Shaping a minibinder for a ribosomal-protein-alanine N-acetyltransferase

A tryptophan, with its broad indole ring, marks one strand of the binding site on this target, a ribosomal-protein-alanine N-acetyltransferase from Actinomycetes. The rest of the site spans neighbouring strands, loops and a helix. The binder has 92 residues. All complexes here are modelled, and all binding outcomes are predictions drawn from them, not measurements.

Target sequence: MSHRHADESGDRGWPTTLSAGSVMLRAPRMRDARVWSEIRIRNQEWLEQWEPTSTSPWHARNSPAAWRTMVTAFRKAGRSGQMAPFMIVYGGRLVGQISVSNIVHGALRSCTVGYWVDSAVAGRSVVPTALAMVIDHCFSVIGLHRVEVDIRPENAASLRVVAKLGLRREGYYERFLDIGGAWRDHVAFAVTVEELKGATMLSRLPTLPIATG

Starting binder: MPKLILDMYKLGPDGTVLEKDRYTTESSSDRITREDYRKVMRAARRFIEKHREDFRKLGFDVKDVLVLAAYNFSLFGRMILGLFRFRLRSVS

Here is the predicted structure of the unmutated complex.
Amino acid sequence: MSHRHADESGDRGWPTTLSAGSVMLRAPRMRDARVWSEIRIRNQEWLEQWEPTSTSPWHARNSPAAWRTMVTAFRKAGRSGQMAPFMIVYGGRLVGQISVSNIVHGALRSCTVGYWVDSAVAGRSVVPTALAMVIDHCFSVIGLHRVEVDIRPENAASLRVVAKLGLRREGYYERFLDIGGAWRDHVAFAVTVEELKGATMLSRLPTLPIATG
Amino acid sequence: MPKLILDMYKLGPDGTVLEKDRYTTESSSDRITREDYRKVMRAARRFIEKHREDFRKLGFDVKDVLVLAAYNFSLFGRMILGLFRFRLRSVS
């Protein structure tokens, strides 16, 4: 299951649906535009502080029209195996995104993962569950060897996610990304498939989030 | 004064560098600005347009690649797409 011969069926591990507890990951859809934009606009203070400097103001780059352009490119990248973009759904409600990017096969077999979530569900282990599922999917289905997550040292919420999963600190990137008009340091965390010793990343979580109601 | 450097590569299947290009901003301010980023994206566009047939074979038109570049530069400071590599960094 680590790798399969690519054919016209598109079975390269995306699109797919991944689920654990009340957390579900699925491909982004054109019809997510309104809900995606609403969440992004409402969460400007929560999210913009961690997101890089852009050519346009927040509300323009997080509009429904911006989504439609972005989702088209994401789906093409997903179908071609260049990315694995997912929406995070919690209790049936869209709450964020998690994406596998910079996939390199061959001798490296590596990728990077980025994510964001609605502040309304922060601290409910939604992101740790999503990240665990993505890492397991990268190893067992996409056939990668290594997953990297790069985090601002000041982003305590994101650091708690990787700590909960026990990701190894691997490096420090000085002035790595332009965020808020300045180039910001990042800590690189990584995990290789051997570090799981035959277990799943998901099994490192003591409980899974359950949405009530 | 700080400046942005965008390195752009086309690799061969064996990892050899077939083409390299570099764009460096000439900032007139003591900090990196949105206009500096726009200049970087225009340089990226020129390189992407030069190689549009390679990207089209991967299933992407120029607009797709620019959207992916903006996304991946913003999250990771780099983009890997097929045999193309892009890296964005700053120097003081």
């Amino acid at each position: 299951m680590s790798h399969r011969h690519a054919d016209e069926s598109g079975d390269r591990g995306w699109p797919t649906t991944l689920s654990a507890g009340s957390v579900m990951l699925r491909a982004p859809r054109m019809r997510d535009a309104r809900v995606w934009s609403e969440i992004r606009i409402r969460n400007q203070e929560w999210l913009e502080q961690w997101e890089p400097t852009s050519t346009s103001p927040w509300h323009a780059r997080n509009s429904p029209a911006a989504w439609r352009t972005m989702v088209t490119a994401f789906r093409k990248a997903g179908r071609s195996g260049q990315m694995a973009p997912f929406m995070i759904v919690y209790g049936g409600r869209l709450v964020g995104q998690i994406s596998v990017s910079n996939i390199v096969h061959g001798a490296l077999r590596s990728c990077t993962v980025g994510y964001w979530v609605d502040s309304a569900v922060a601290g409910r282990s939604v992101v740790p569950t999503a990240l665990a599922m993505v890492i397991d999917h990268c190893f067992s289905v996409i056939g990668l060897h290594r997953v990297e997550v790069d985090i601002r040292p000041e982003n305590a919420a994101s650091l708690r996610v990787v700590a909960k999963l026990g990701l190894r600190r691997e490096g420090y990137y000085e002035r790595f990304l332009d965020i808020g008009g300045a180039w910001r340091d990042h800590v690189a965390f990584a995990v290789t498939v051997e570090e799981l010793k035959g277990a799943t990343m998901l099994s490192r979580l003591p409980t899974l989030p359950i949405a009530t109601g | 004064m700080p400046k942005l450097i965008l390195d752009m590569y086309k690799l061969g299947p064996d990892g050899t560098v077939l083409e390299k290009d570099r764009y460096t901003t000439e900032s007139s301010s003591d900090r990196i600005t949105r206009e500096d980023y726009r200049k970087v994206m225009r340089a990226a566009r020129r390189f992407i347009e030069k190689h549009r047939e390679d990207f089209r074979k991967l299933g992407f038109d120029v607009k797709d690649v620019l959207v992916l570049a903006a996304y991946n530069f913003s999250l990771f400071g780099r983009m890997i797409l097929g045999l193309f590599r892009f890296r964005l960094r700053s120097v003081s």

At the start, the binder's second helix lies against target A73, F74 and A77, its third strand pairs with target N102, and its L4 and S90 touch that tryptophan, W183. Each candidate makes one replacement in the working design, the best binder so far, and is compared with it.

Problem: What does L75W do in the binder's second helix?

Solution: It is predicted to be advantageous. The leucine only grazes target P52 and L177, whereas the tryptophan rests against E51 and P52, probably because its larger ring reaches further along that loop. Binder Y37 also trades target T55 for D178. L75W enters the working design.

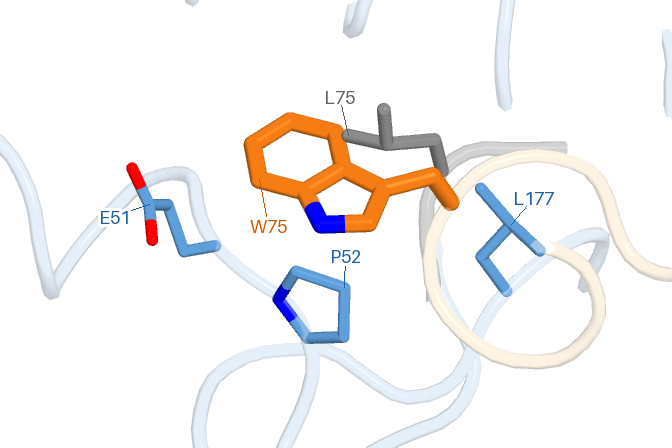
L75W beside target E51, P52 and L177, with the old side chain gray, the new one orange and target residues blue. The close-ups each come from a single predicted structure, whose polar contacts are dashed; the discussion ignores those that don't recur across predictions.

Problem: How does F60K fare in the loop before the second helix?

Solution: The candidate is predicted to bind far worse. The phenylalanine lies against target K76, A77 and Q82, while the lysine version cannot be placed reliably on the target. Losing a nonpolar surface and bringing a positive charge near K76 are plausible causes. F60 stays.

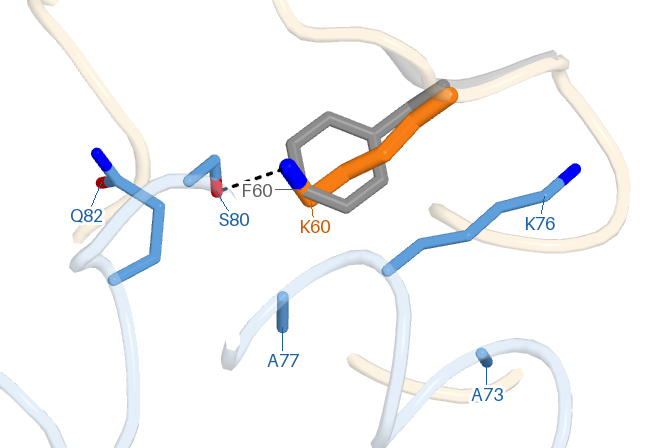
F60K with target K76, A77 and Q82.

Problem: What follows from S90M, in the binder's fourth strand?

Solution: The modelled interface improves. Serine touches target W183, and methionine keeps that contact while reaching R175. A long, flexible, nonpolar side chain likely suits both the indole face and the arginine's hydrocarbon stem. S90M is carried forward.

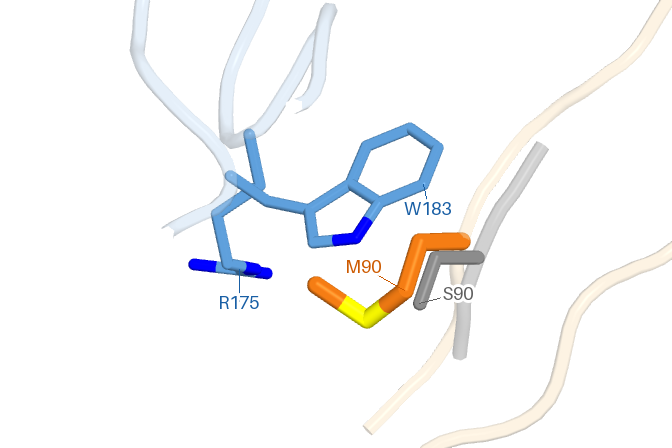
S90M with target R175 and W183.

Problem: What is the effect of F73D in the second helix?

Solution: It is expected to reduce affinity sharply. The phenylalanine hardly meets the target, brushing only L177, yet the aspartate leaves no dependable model of the complex. Target contacts do not explain this; the ring may support the binder's own fold. F73 is retained.

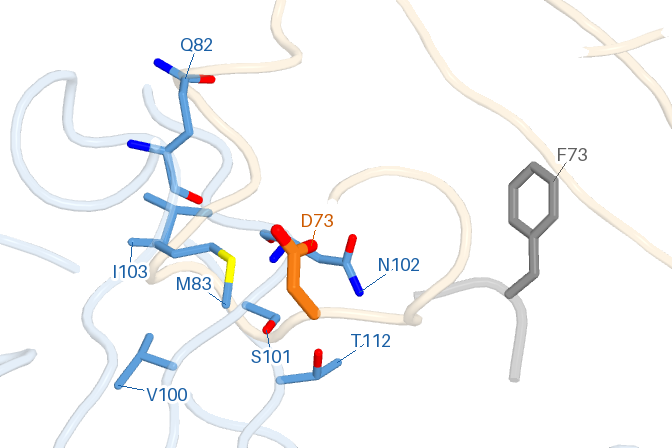
F73D, overlaid on the working design's pose, with target S101, N102, I103 and T112.

Problem: How does F76Q, at the end of the same helix, compare?

Solution: It is predicted to bind worse. The phenylalanine covers target S101, T112, V113 and G114, but glutamine holds only T112. Binder R78 gains a hydrogen bond to T112, apparently too little to replace a flat ring lying across the strands. The working design keeps F76.

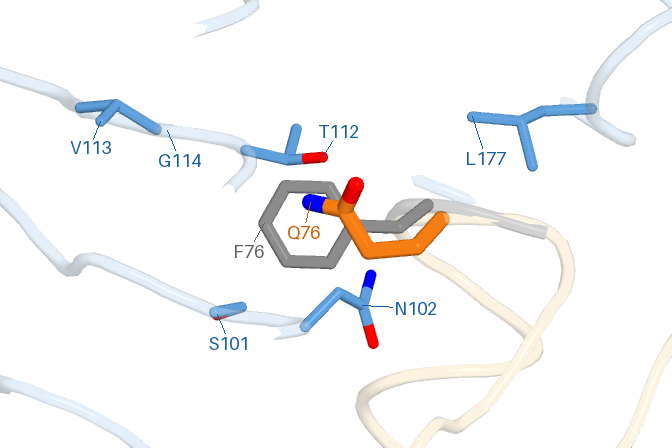
F76Q with target S101, T112, V113 and G114.

Problem: What happens with Y71V, within the second helix?

Solution: The modelled interface deteriorates greatly. Tyrosine rests on target F74, and valine touches both F74 and M70. Elsewhere, binder F60 gains target S80, and binder W75 leaves E51 for G114 and W116. Despite the added contacts, the short, branched valine may fill the space poorly and let the helix shift. Y71 stays.

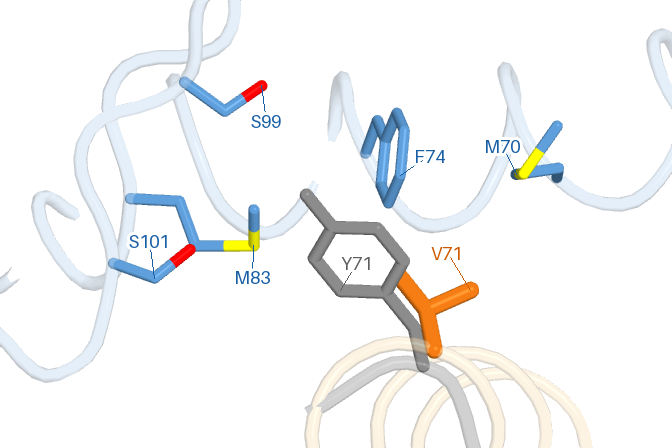
Y71V with target M70, F74 and M83.

Problem: What does G77K do in the turn after the second helix?

Solution: It is predicted to be severely damaging. Glycine makes only glancing contact with target L177, and the lysine candidate finds no convincing placement. The turn may need glycine's backbone freedom, or may lack room for a long side chain. The replacement is dropped.

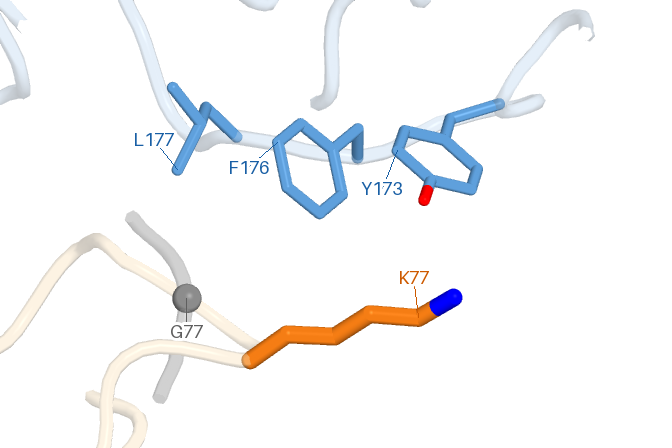
G77K with target Y173, F176 and L177.

Problem: How does the binder's loop respond to F60W?

Solution: Affinity is expected to fall steeply. Tryptophan keeps target K76 and A77 but loses Q82, and binder F76 slips off target V113. That distant change suggests the bulkier ring disturbs how the binder sits. The working design is unchanged.

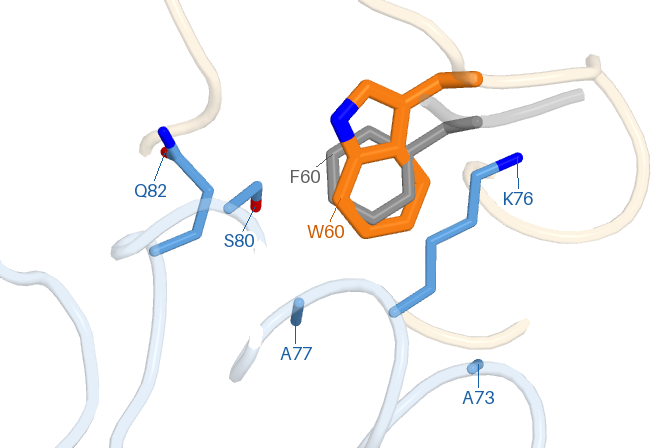
F60W with target K76, A77 and Q82.

Problem: What comes of L68F in the second helix?

Solution: This candidate is predicted to bind much worse. Leucine nestles against target A73, F74 and A77, while phenylalanine keeps only A77 and reaches M83, as does binder Y71. Binder F76 loses target V113 and G114, and binder I80 loses its backbone hydrogen bond to N102. The ring seems too large and may lever the binder off the strands. L68 stays.

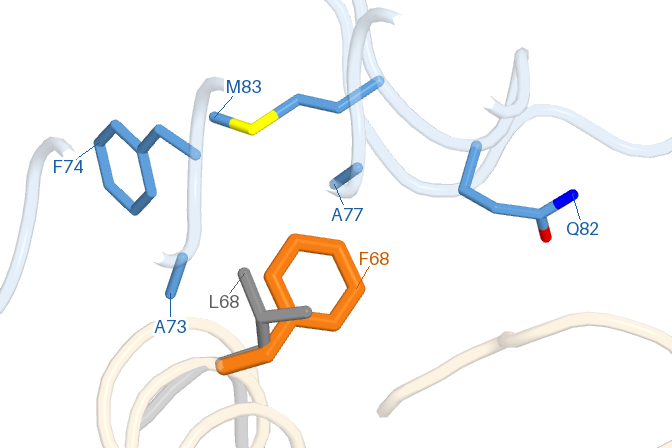
L68F with target A73, F74, A77 and M83.

Problem: What does I80V do in the binder's third strand?

Solution: It is expected to enhance affinity. Both residues form a backbone hydrogen bond to target N102 and lie against N102 and V104, so the contacts do not explain the gain. Valine keeps the branching that suits a strand and may simply fit more easily. I80V joins the working design.

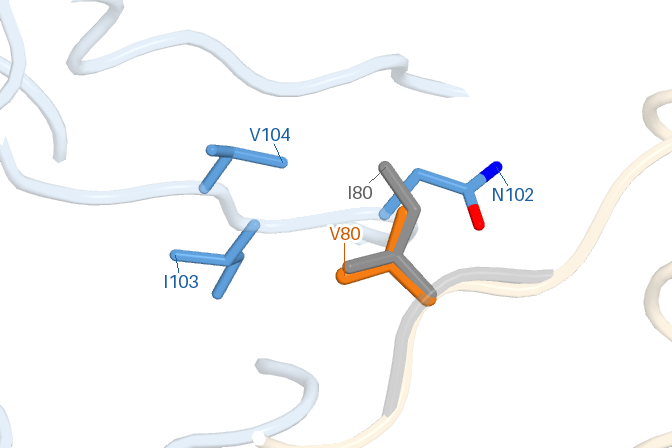
I80V with target N102, I103 and V104.

Problem: How does I48A, in the first helix, turn out?

Solution: It is predicted to be tolerated, with essentially no change. Neither isoleucine nor alanine makes lasting contact with the target, consistent with a position outside the interface. The working design keeps I48.

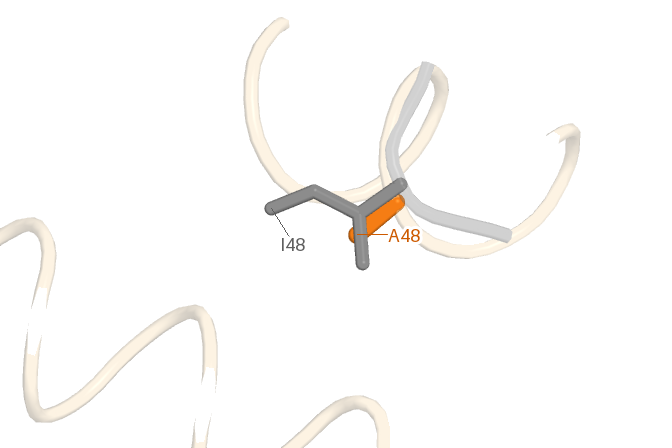
I48A, with no target residue near enough to be drawn.

Problem: How does the binder's loop respond to F60L?

Solution: The candidate is predicted to bind better. Leucine keeps target K76 and A77 and gives up Q82. Binder L58 now touches Q82 and forms a backbone hydrogen bond with target S80, while binder D61 gains a salt bridge to K76. A compact nonpolar residue apparently lets its neighbours settle closer. F60L is carried forward.

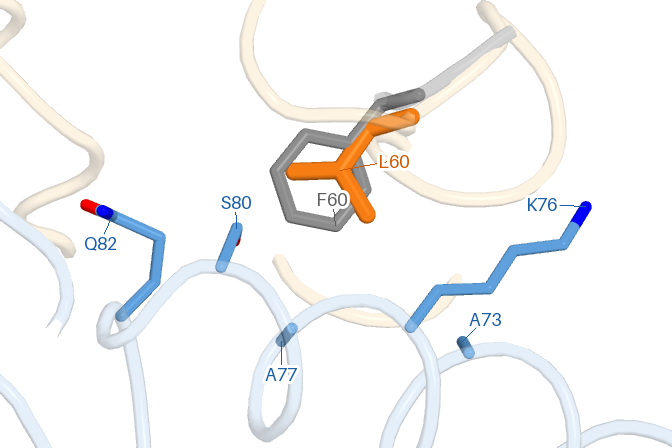
F60L with target K76, A77, S80 and Q82.

Problem: What follows from R78H in the third strand?

Solution: The modelled interface is about as good as before. Arginine forms a salt bridge with target E148; histidine instead lies against N102, with backbone and side-chain hydrogen bonding. Binder R85 loses target V104. The gains and losses may cancel, and R78 stays.

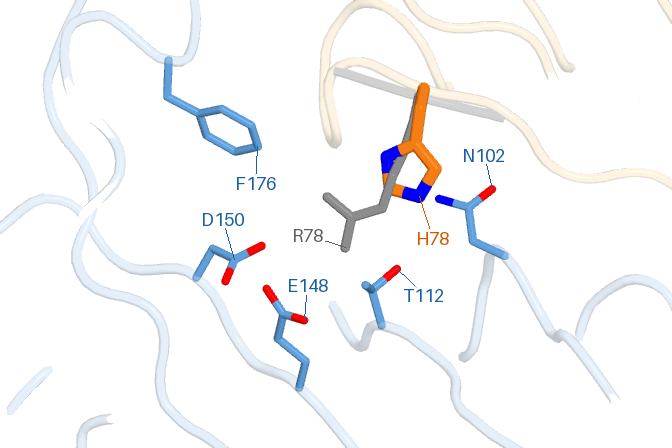
R78H with target N102 and E148.

Problem: What is the effect of L60W in the loop before the second helix?

Solution: It is predicted to be strongly damaging. Tryptophan touches target K76 and A77 just as leucine does, but binder L58 loses target S80 and Q82, and the salt bridge from binder D61 to K76 disappears. Bulk again seems the likely cause, here holding the neighbours away. L60 stays.

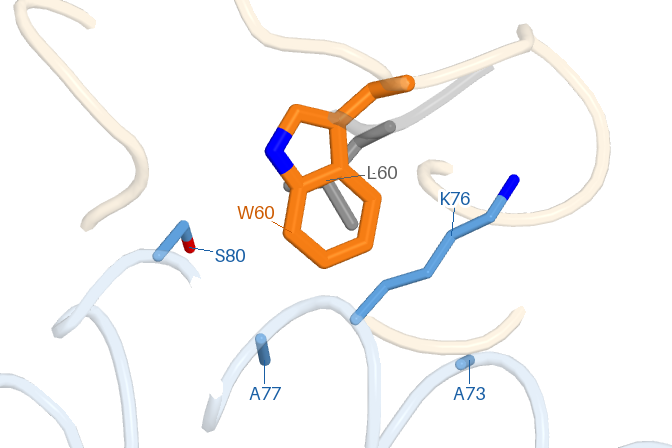
L60W with target K76, A77 and S80.

Problem: How does F76Y fare at the end of the second helix?

Solution: Predicted binding is essentially unchanged. Tyrosine keeps target S101 and T112, and exchanges phenylalanine's packing on V113 and G114 for a hydrogen bond to the G114 backbone. Set beside glutamine, this suggests the ring matters and the hydroxyl is optional. F76 is retained.

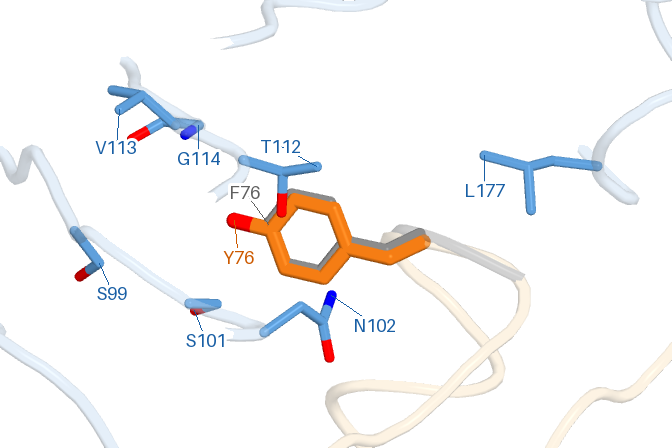
F76Y with target S101, T112, V113 and G114.

The best design overall is L75W+S90M+I80V+F60L. It is predicted to bind far better than the starting binder, and its interface is modelled with confidence.

Final binder: MPKLILDMYKLGPDGTVLEKDRYTTESSSDRITREDYRKVMRAARRFIEKHREDFRKLGLDVKDVLVLAAYNFSWFGRMVLGLFRFRLRMVS

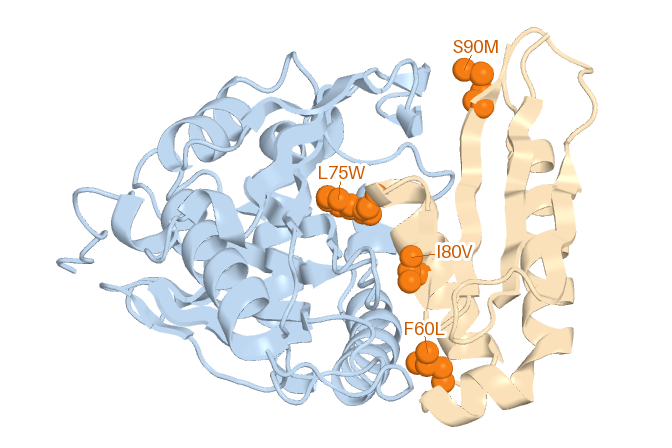
The whole final complex, with the target pale blue, the binder pale orange and the side chains that differ from the start as orange spheres.

Against the target's helix, the predictions favor closely fitted nonpolar side chains: leucine at binder position 60 on K76 and A77, leucine at 68 on A73, F74 and A77, and tyrosine at 71 on F74. Binder D61 and D64 pair with target K76, although neither was varied.

Elsewhere they favor tryptophan at binder position 75 on target E51 and P52, phenylalanine or tyrosine at 76 across the target's strands, valine at 80 beside N102 and V104, and methionine at 90 on R175 and W183. Binder position 78 accepts arginine or histidine, and 48 tolerates alanine.

They argue against lysine or tryptophan at binder position 60, phenylalanine at 68, valine at 71 and glutamine at 76. They also favor keeping binder F73 and G77, which scarcely touch the target, yet whose charged replacements leave no reliable modelled complex.